Interviewer: What surface does this nanobody cover on its target, a blue (type 1) copper domain-containing protein from Bdellovibrionales?

The target sequence: MKYAILVCLMFSAHVQAGEHTVTQKDKKFSQTEIKIKVGDSISFKNDEKDVTHNVYSLGPTNEFELKSQAPGEVSKVEFKKPGTTDVECAIHTGMKLKVTVEK

The starting nanobody: QVQLQESGGGLVQAGGSLRLSCAASGRTSSIYRMGWFRQAPGTEREFVAAILLKTGSTYYADSVKGRFTISIDKAKNTVYLQMNSLKPEDTAVYYCAAGAAEPRGGRRDYWGQGTQVTVSS

Predicted complex (target, then binder):
Amino acid sequence: MKYAILVCLMFSAHVQAGEHTVTQKDKKFSQTEIKIKVGDSISFKNDEKDVTHNVYSLGPTNEFELKSQAPGEVSKVEFKKPGTTDVECAIHTGMKLKVTVEK
Amino acid sequence: QVQLQESGGGLVQAGGSLRLSCAASGRTSSIYRMGWFRQAPGTEREFVAAILLKTGSTYYADSVKGRFTISIDKAKNTVYLQMNSLKPEDTAVYYCAAGAAEPRGGRRDYWGQGTQVTVSS
């Protein structure tokens, strides 16, 4: 009696990383909070006509600084660690965004 | 709580210089950003300069870039604004600002009472 041993190749199902957009206009982020998954990215789009922004994350995880972001510029940031981080503009104190990164 | 006290304002002729100081007290270990804003009569408060304490990164309004320099003495919890080549349009009340982490989470902005800078032509 021959048993065929079926070797199942376990393919890792790669969950496609989510891509999100947050715009800056009228000295505000388009949202005050956003929930994303580990490995997702956020594209920060400066949708101002004539205003430059700075966009940075305070850490301790998912730290970044976009430095100068001119009108029309789009900058993509990948969020690799779970947790909550605050994103701000150092130029416009009312611009705050809470990012919650879920496993 | 964080308290901020500005000093160093005054009257100066165009082309002159002033150095502003802002001393922070209270929960100063929670401060992550310090900066300067200004407001002239009949206008909205506008950004001048900021410094991020963790990285030392500095940011300036285009109108002051190359003339003003922000710096910090972390040991004294004091931020400075060196203002050179002053112009009449720099006349304003200058406010120190700080961003600080709150004990229960979140962040809050704190403001000083302001110091007057007057630049005569």

Designer: It covers strand residues Tyr56, Asp86, Glu88 and Lys96, and neighbouring loops bearing Asn54, Leu58, Glu63, Glu65, Lys67, Ala90, Ile91 and Thr93. Numbering is sequential along each chain. All structures and outcomes are computed, with no experimental confirmation.

Interviewer: With the starting nanobody as the reference, what does Pro103→Tyr do in CDR3?

Designer: The score is essentially unchanged. Neither side chain makes steady contact with the target.

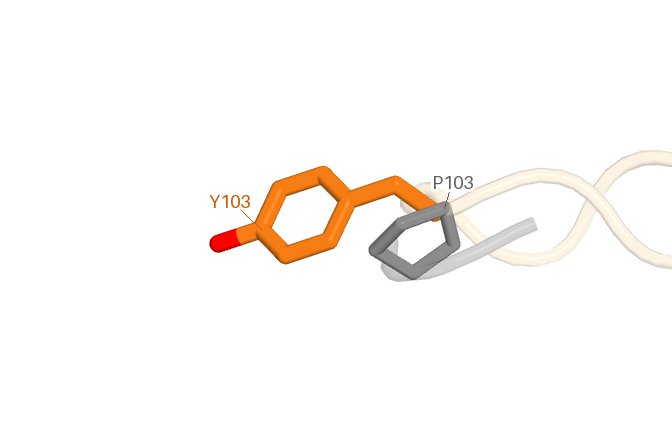
Pro103→Tyr, with no target residue near enough to draw; close-ups show old side chains gray, new ones orange and target residues blue. Only one of the repeated predictions is pictured each time, with dashes for its possible hydrogen bonds; the text goes by what most predictions agree on, which may be fewer bonds.

Interviewer: And Leu52→Val in CDR2?

Designer: That mutant is inferior by the score. Leucine rests against the target's Tyr56, while valine yields no reliable binding pose. The shorter side chain may not reach the ring.

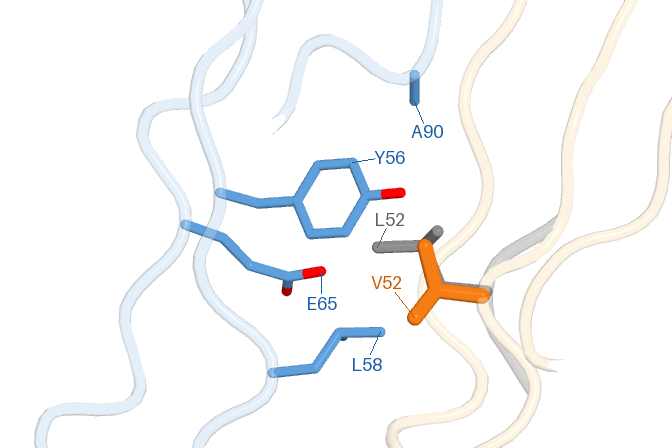
Leu52→Val with target Tyr56, Leu58, Glu65 and Ala90.

Interviewer: What about Leu52→Arg?

Designer: It is also inferior. Arginine keeps the Tyr56 contact, adding a salt bridge to target Glu65 and a hydrogen bond to the backbone of target Ser57. But the pose shifts: binder Arg33 loses its Tyr56 hydrogen bond and Ala90 contact, and binder Tyr59 its bond to Asn54. Those losses seem to outweigh the gains.

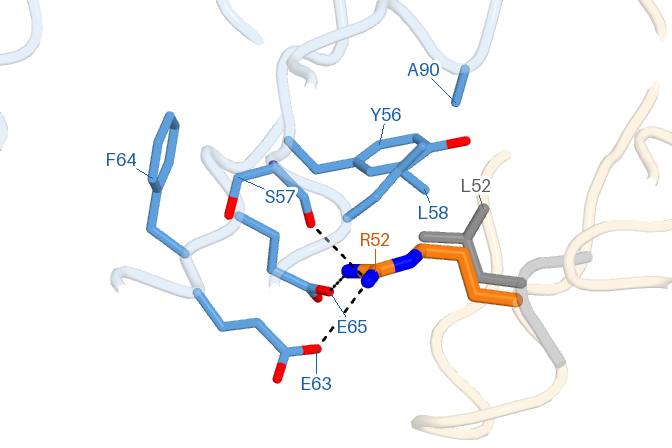
Leu52→Arg with target Tyr56, Ser57 and Glu65.

Interviewer: How does Asp109→Glu fare in CDR3?

Designer: It ties with the reference. The salt bridge to target Lys96 gives way to packing against Thr93, and binder Arg33 no longer sits near the like-charged Lys96. These changes may offset each other.

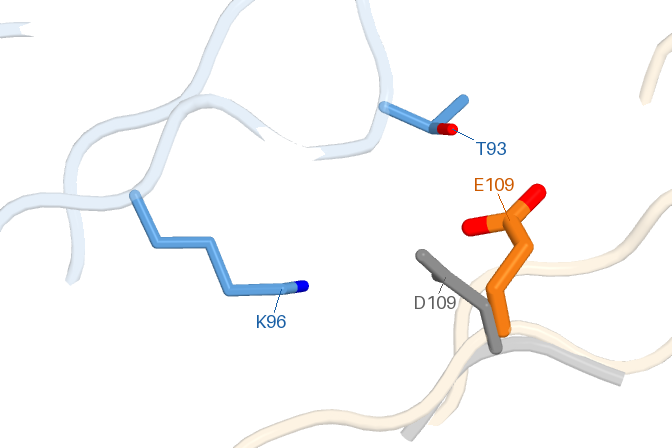
Asp109→Glu with target Thr93 and Lys96.

Interviewer: Ser30→Gly, in CDR1?

Designer: The score hardly moves. Neither residue has a lasting contact with the target.

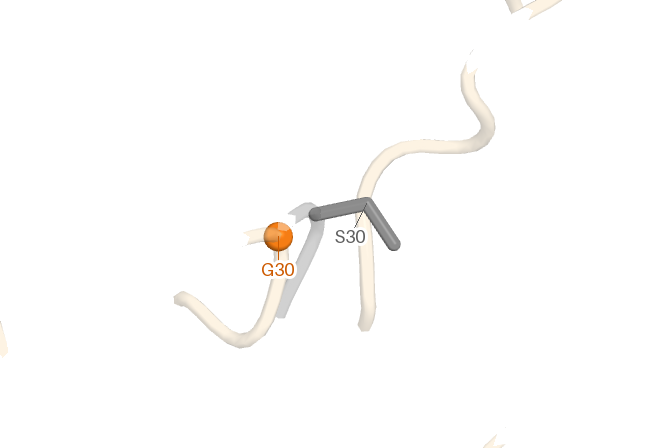
Ser30→Gly, with no target residue close enough to show.

Interviewer: What happens with Arg33→Glu in the same loop?

Designer: The mutant is far inferior. Arginine forms a salt bridge with target Glu88, hydrogen-bonds to Tyr56 and touches Ala90. With glutamate, which would put acid against acid, the predicted pose becomes uncertain.

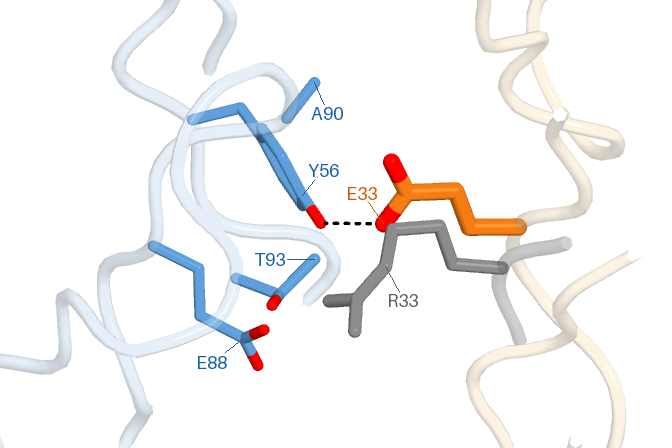
Arg33→Glu with target Tyr56, Glu88 and Ala90.

Interviewer: And Arg107→Glu in CDR3?

Designer: By the score, it too is far inferior. Arginine lies against target Leu58 and pairs with both Asp86 and Glu88. Glutamate gives no dependable pose, probably because those acids repel it.

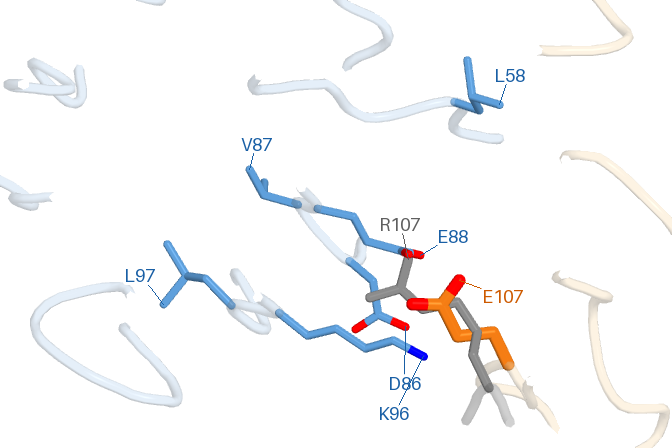
Arg107→Glu with target Leu58, Asp86 and Glu88.

Interviewer: What does Ala50→Leu do in CDR2?

Designer: It comes out inferior. Alanine only grazes target Ala90, whereas leucine packs against it. However, binder Arg33 loses Ala90, and binder Tyr59 loses Asn54 hydrogen bonding and Lys67 packing, which suggests crowding.

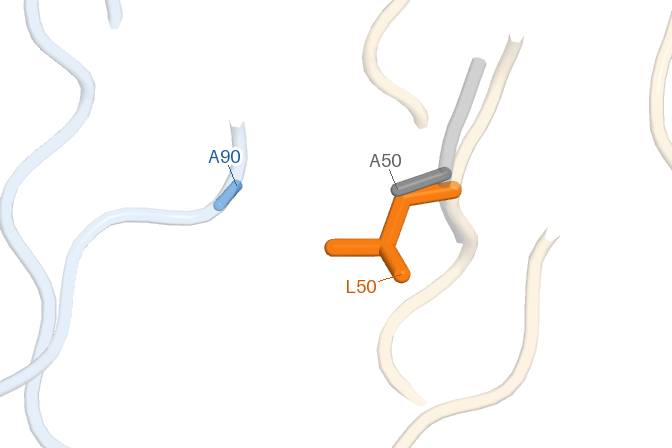
Ala50→Leu with target Ala90.

Interviewer: And the binder's Ser57→Tyr, further along CDR2?

Designer: The score rates it inferior. Serine hydrogen-bonds to target Glu65 and Lys67, while tyrosine merely leans on them. A small hydroxyl group seems to suit this charged pair better than a ring.

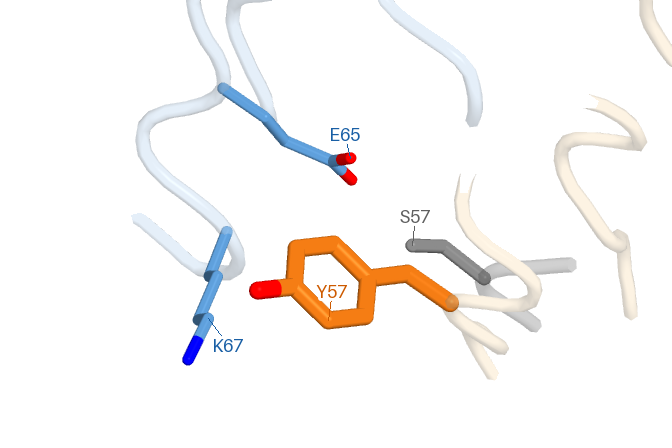
Binder Ser57→Tyr with target Glu65 and Lys67.

Interviewer: How about Arg107→Ser?

Designer: It is level with the reference. Arginine's salt bridges go, but serine hydrogen-bonds to target Glu88 and Lys96, reaching the latter through its backbone too. Binder Tyr32 gains packing on Tyr56, binder Leu52 on Glu65, and binder Arg33 is no longer close to Lys96. Together these apparently compensate.

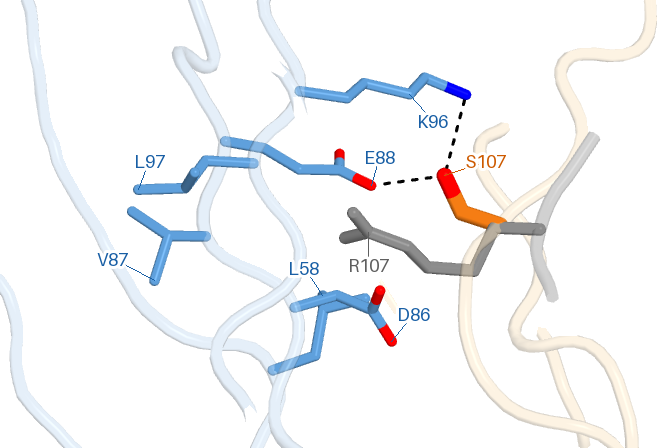
Arg107→Ser with target Asp86, Glu88 and Lys96.

Interviewer: What about Asp109→Arg?

Designer: That is far inferior by the score. Aspartate's salt bridge partner, target Lys96, would now face another positive charge, a plausible reason why no trustworthy pose emerges.

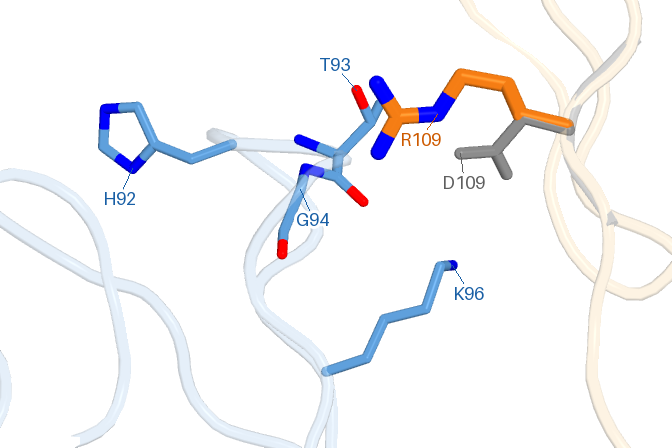
Asp109→Arg laid onto the reference's pose, with target Thr93 and Lys96.

Interviewer: And Arg33→His?

Designer: Far inferior, again with an uncertain pose. Histidine is shorter and mostly neutral, so it probably cannot replace arginine's bonds to target Glu88 and Tyr56. Alongside glutamate, this suggests a need for both reach and positive charge.

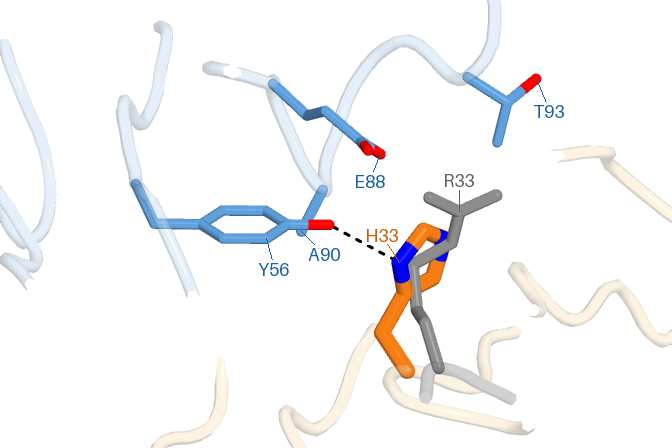
Arg33→His with target Tyr56, Glu88 and Ala90.

Interviewer: What does Tyr59→Ile do in CDR2?

Designer: It is superior by the score and becomes the reference. Tyrosine hydrogen-bonds to target Asn54 and Glu65 and packs against Asn54, Lys67 and Ala90. Isoleucine retains just the Asn54 and Ala90 packing, and binder Arg33 loses Ala90. A compact hydrophobic group may fit better, though the contacts alone don't explain the gain.

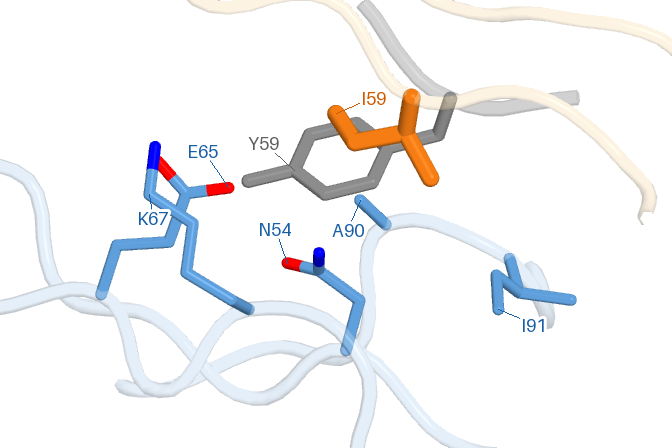
Tyr59→Ile with target Asn54, Glu65, Lys67, Ala90 and Ile91.

Interviewer: With Ile59 in place, how does Met34→Phe fare in CDR1?

Designer: It scores about the same, so methionine stays. Neither side chain steadily engages the target.

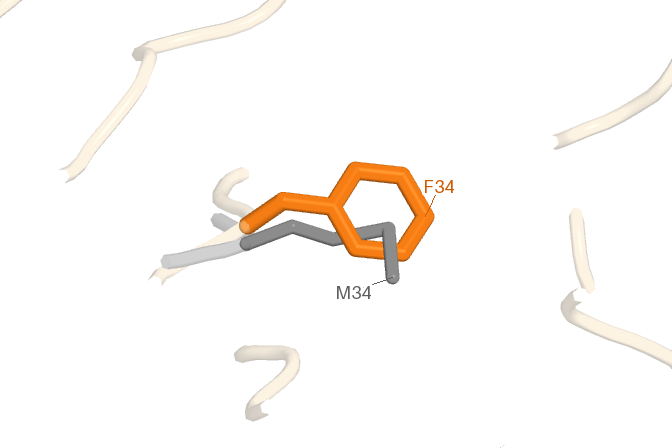
Met34→Phe, with no target residue within drawing range.

Interviewer: And Arg107→Leu?

Designer: Leucine is inferior. It exchanges the salt bridges with target Asp86 and Glu88 for packing against Leu58, Asp86 and Lys96. Covering charged groups without offering hydrogen bonds is probably costly.

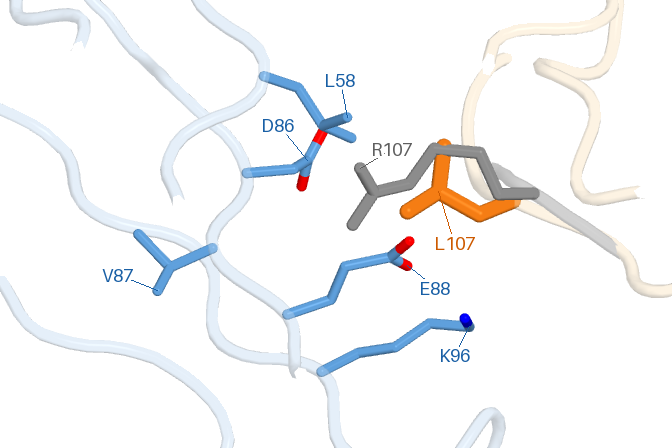
Arg107→Leu with target Leu58, Asp86, Glu88 and Lys96.

Interviewer: What about Arg107→Gly?

Designer: The score finds it superior, making this the new reference. The salt bridges go, and glycine only brushes target Leu58, Glu88 and Lys96, but the backbone of binder Gly106 gains a hydrogen bond to Asp86. Removing the side chain may let the loop settle closer. As with serine, new hydrogen bonding seems able to replace arginine's charge pairing.

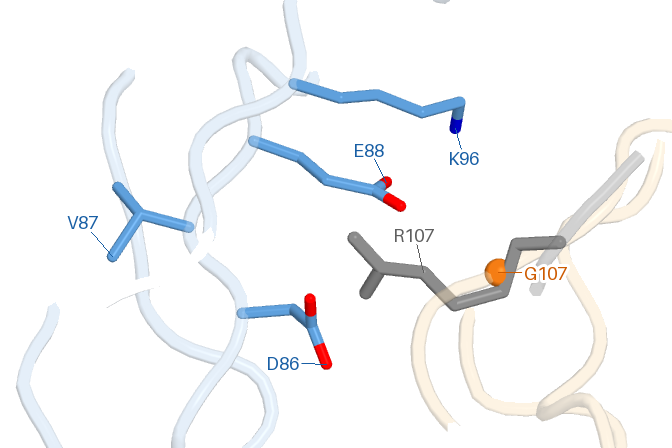
Arg107→Gly with target Asp86, Glu88 and Lys96.

Interviewer: On that background, what does Tyr32→Phe do in CDR1?

Designer: The mutant is far inferior. Both rings pack against target Tyr56, Leu58 and Glu88, but phenylalanine lacks the hydroxyl that bonds to Glu88. That bond therefore appears crucial.

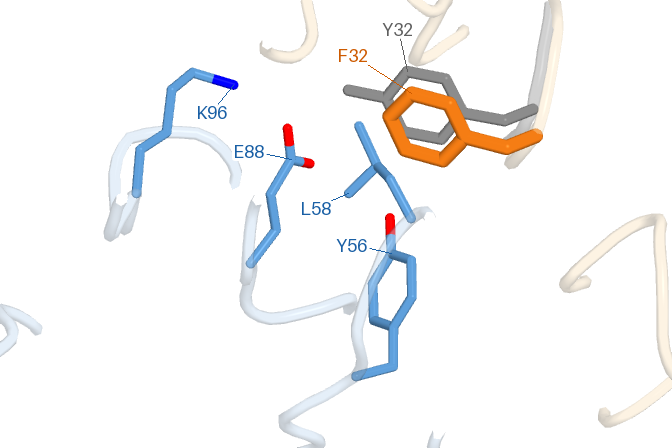
Tyr32→Phe with target Tyr56, Leu58 and Glu88.

Interviewer: And Asp109→Thr?

Designer: By the score, it is far inferior. Threonine trades the target Lys96 salt bridge for Thr93 packing, while binder Arg33 regains Ala90 and binder Gly107 gains a backbone bond to Lys96. Glutamate made the same trade harmlessly in an earlier reference, so negative charge may matter more than the bridge itself.

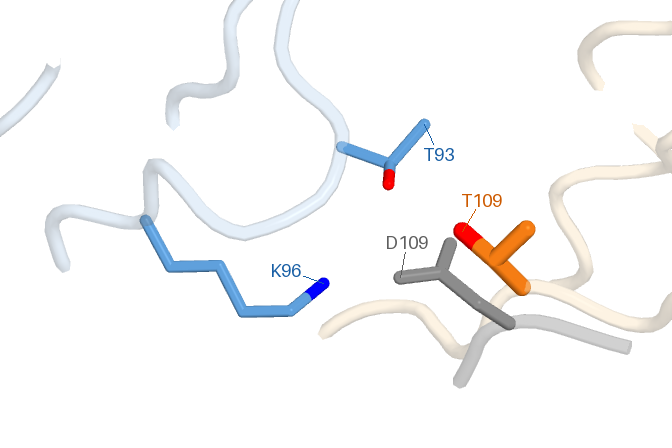
Asp109→Thr with target Thr93 and Lys96.

Interviewer: Which design is best overall?

Designer: The one carrying Tyr59→Ile and Arg107→Gly. It is far superior to the start by the score, with a confidently predicted interface.

Its sequence: QVQLQESGGGLVQAGGSLRLSCAASGRTSSIYRMGWFRQAPGTEREFVAAILLKTGSTIYADSVKGRFTISIDKAKNTVYLQMNSLKPEDTAVYYCAAGAAEPRGGGRDYWGQGTQVTVSS

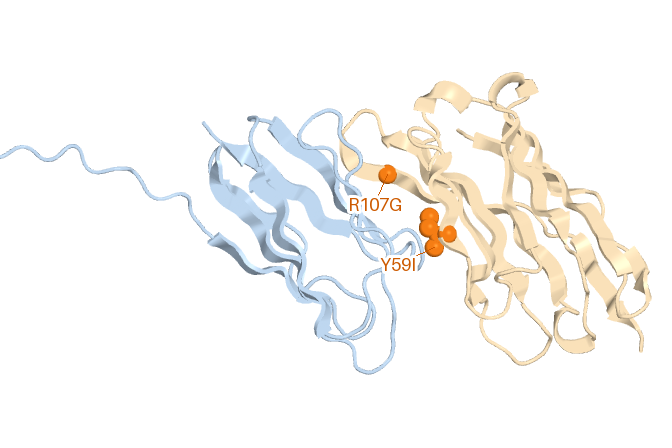
The final complex, target pale blue and binder pale orange, with side chains that differ from the start as orange spheres.

Interviewer: So what does this target want from a binder?

Designer: The predictions favor Tyr32's hydroxyl and Arg33's long, positive side chain at target Glu88, plus an acid at binder position 109 near Lys96. In CDR2, they favor Leu52 against Tyr56, a small residue at 50, Ser57 bonding to Glu65 and Lys67, and Ile59 against Asn54, Ala90 and Ile91. Glycine does best at binder position 107, with Gly106's backbone reaching Asp86. The model also places binder Phe37 on Thr93, Phe47 on Ile91 and Lys54 with Glu63, although no mutation probes them.

They disfavor acids at binder positions 33 and 107, positive charge at 109, leucine at 107, and extra bulk at 50 or 57. Extra contacts seem to offer little when they displace polar bonds that already fit.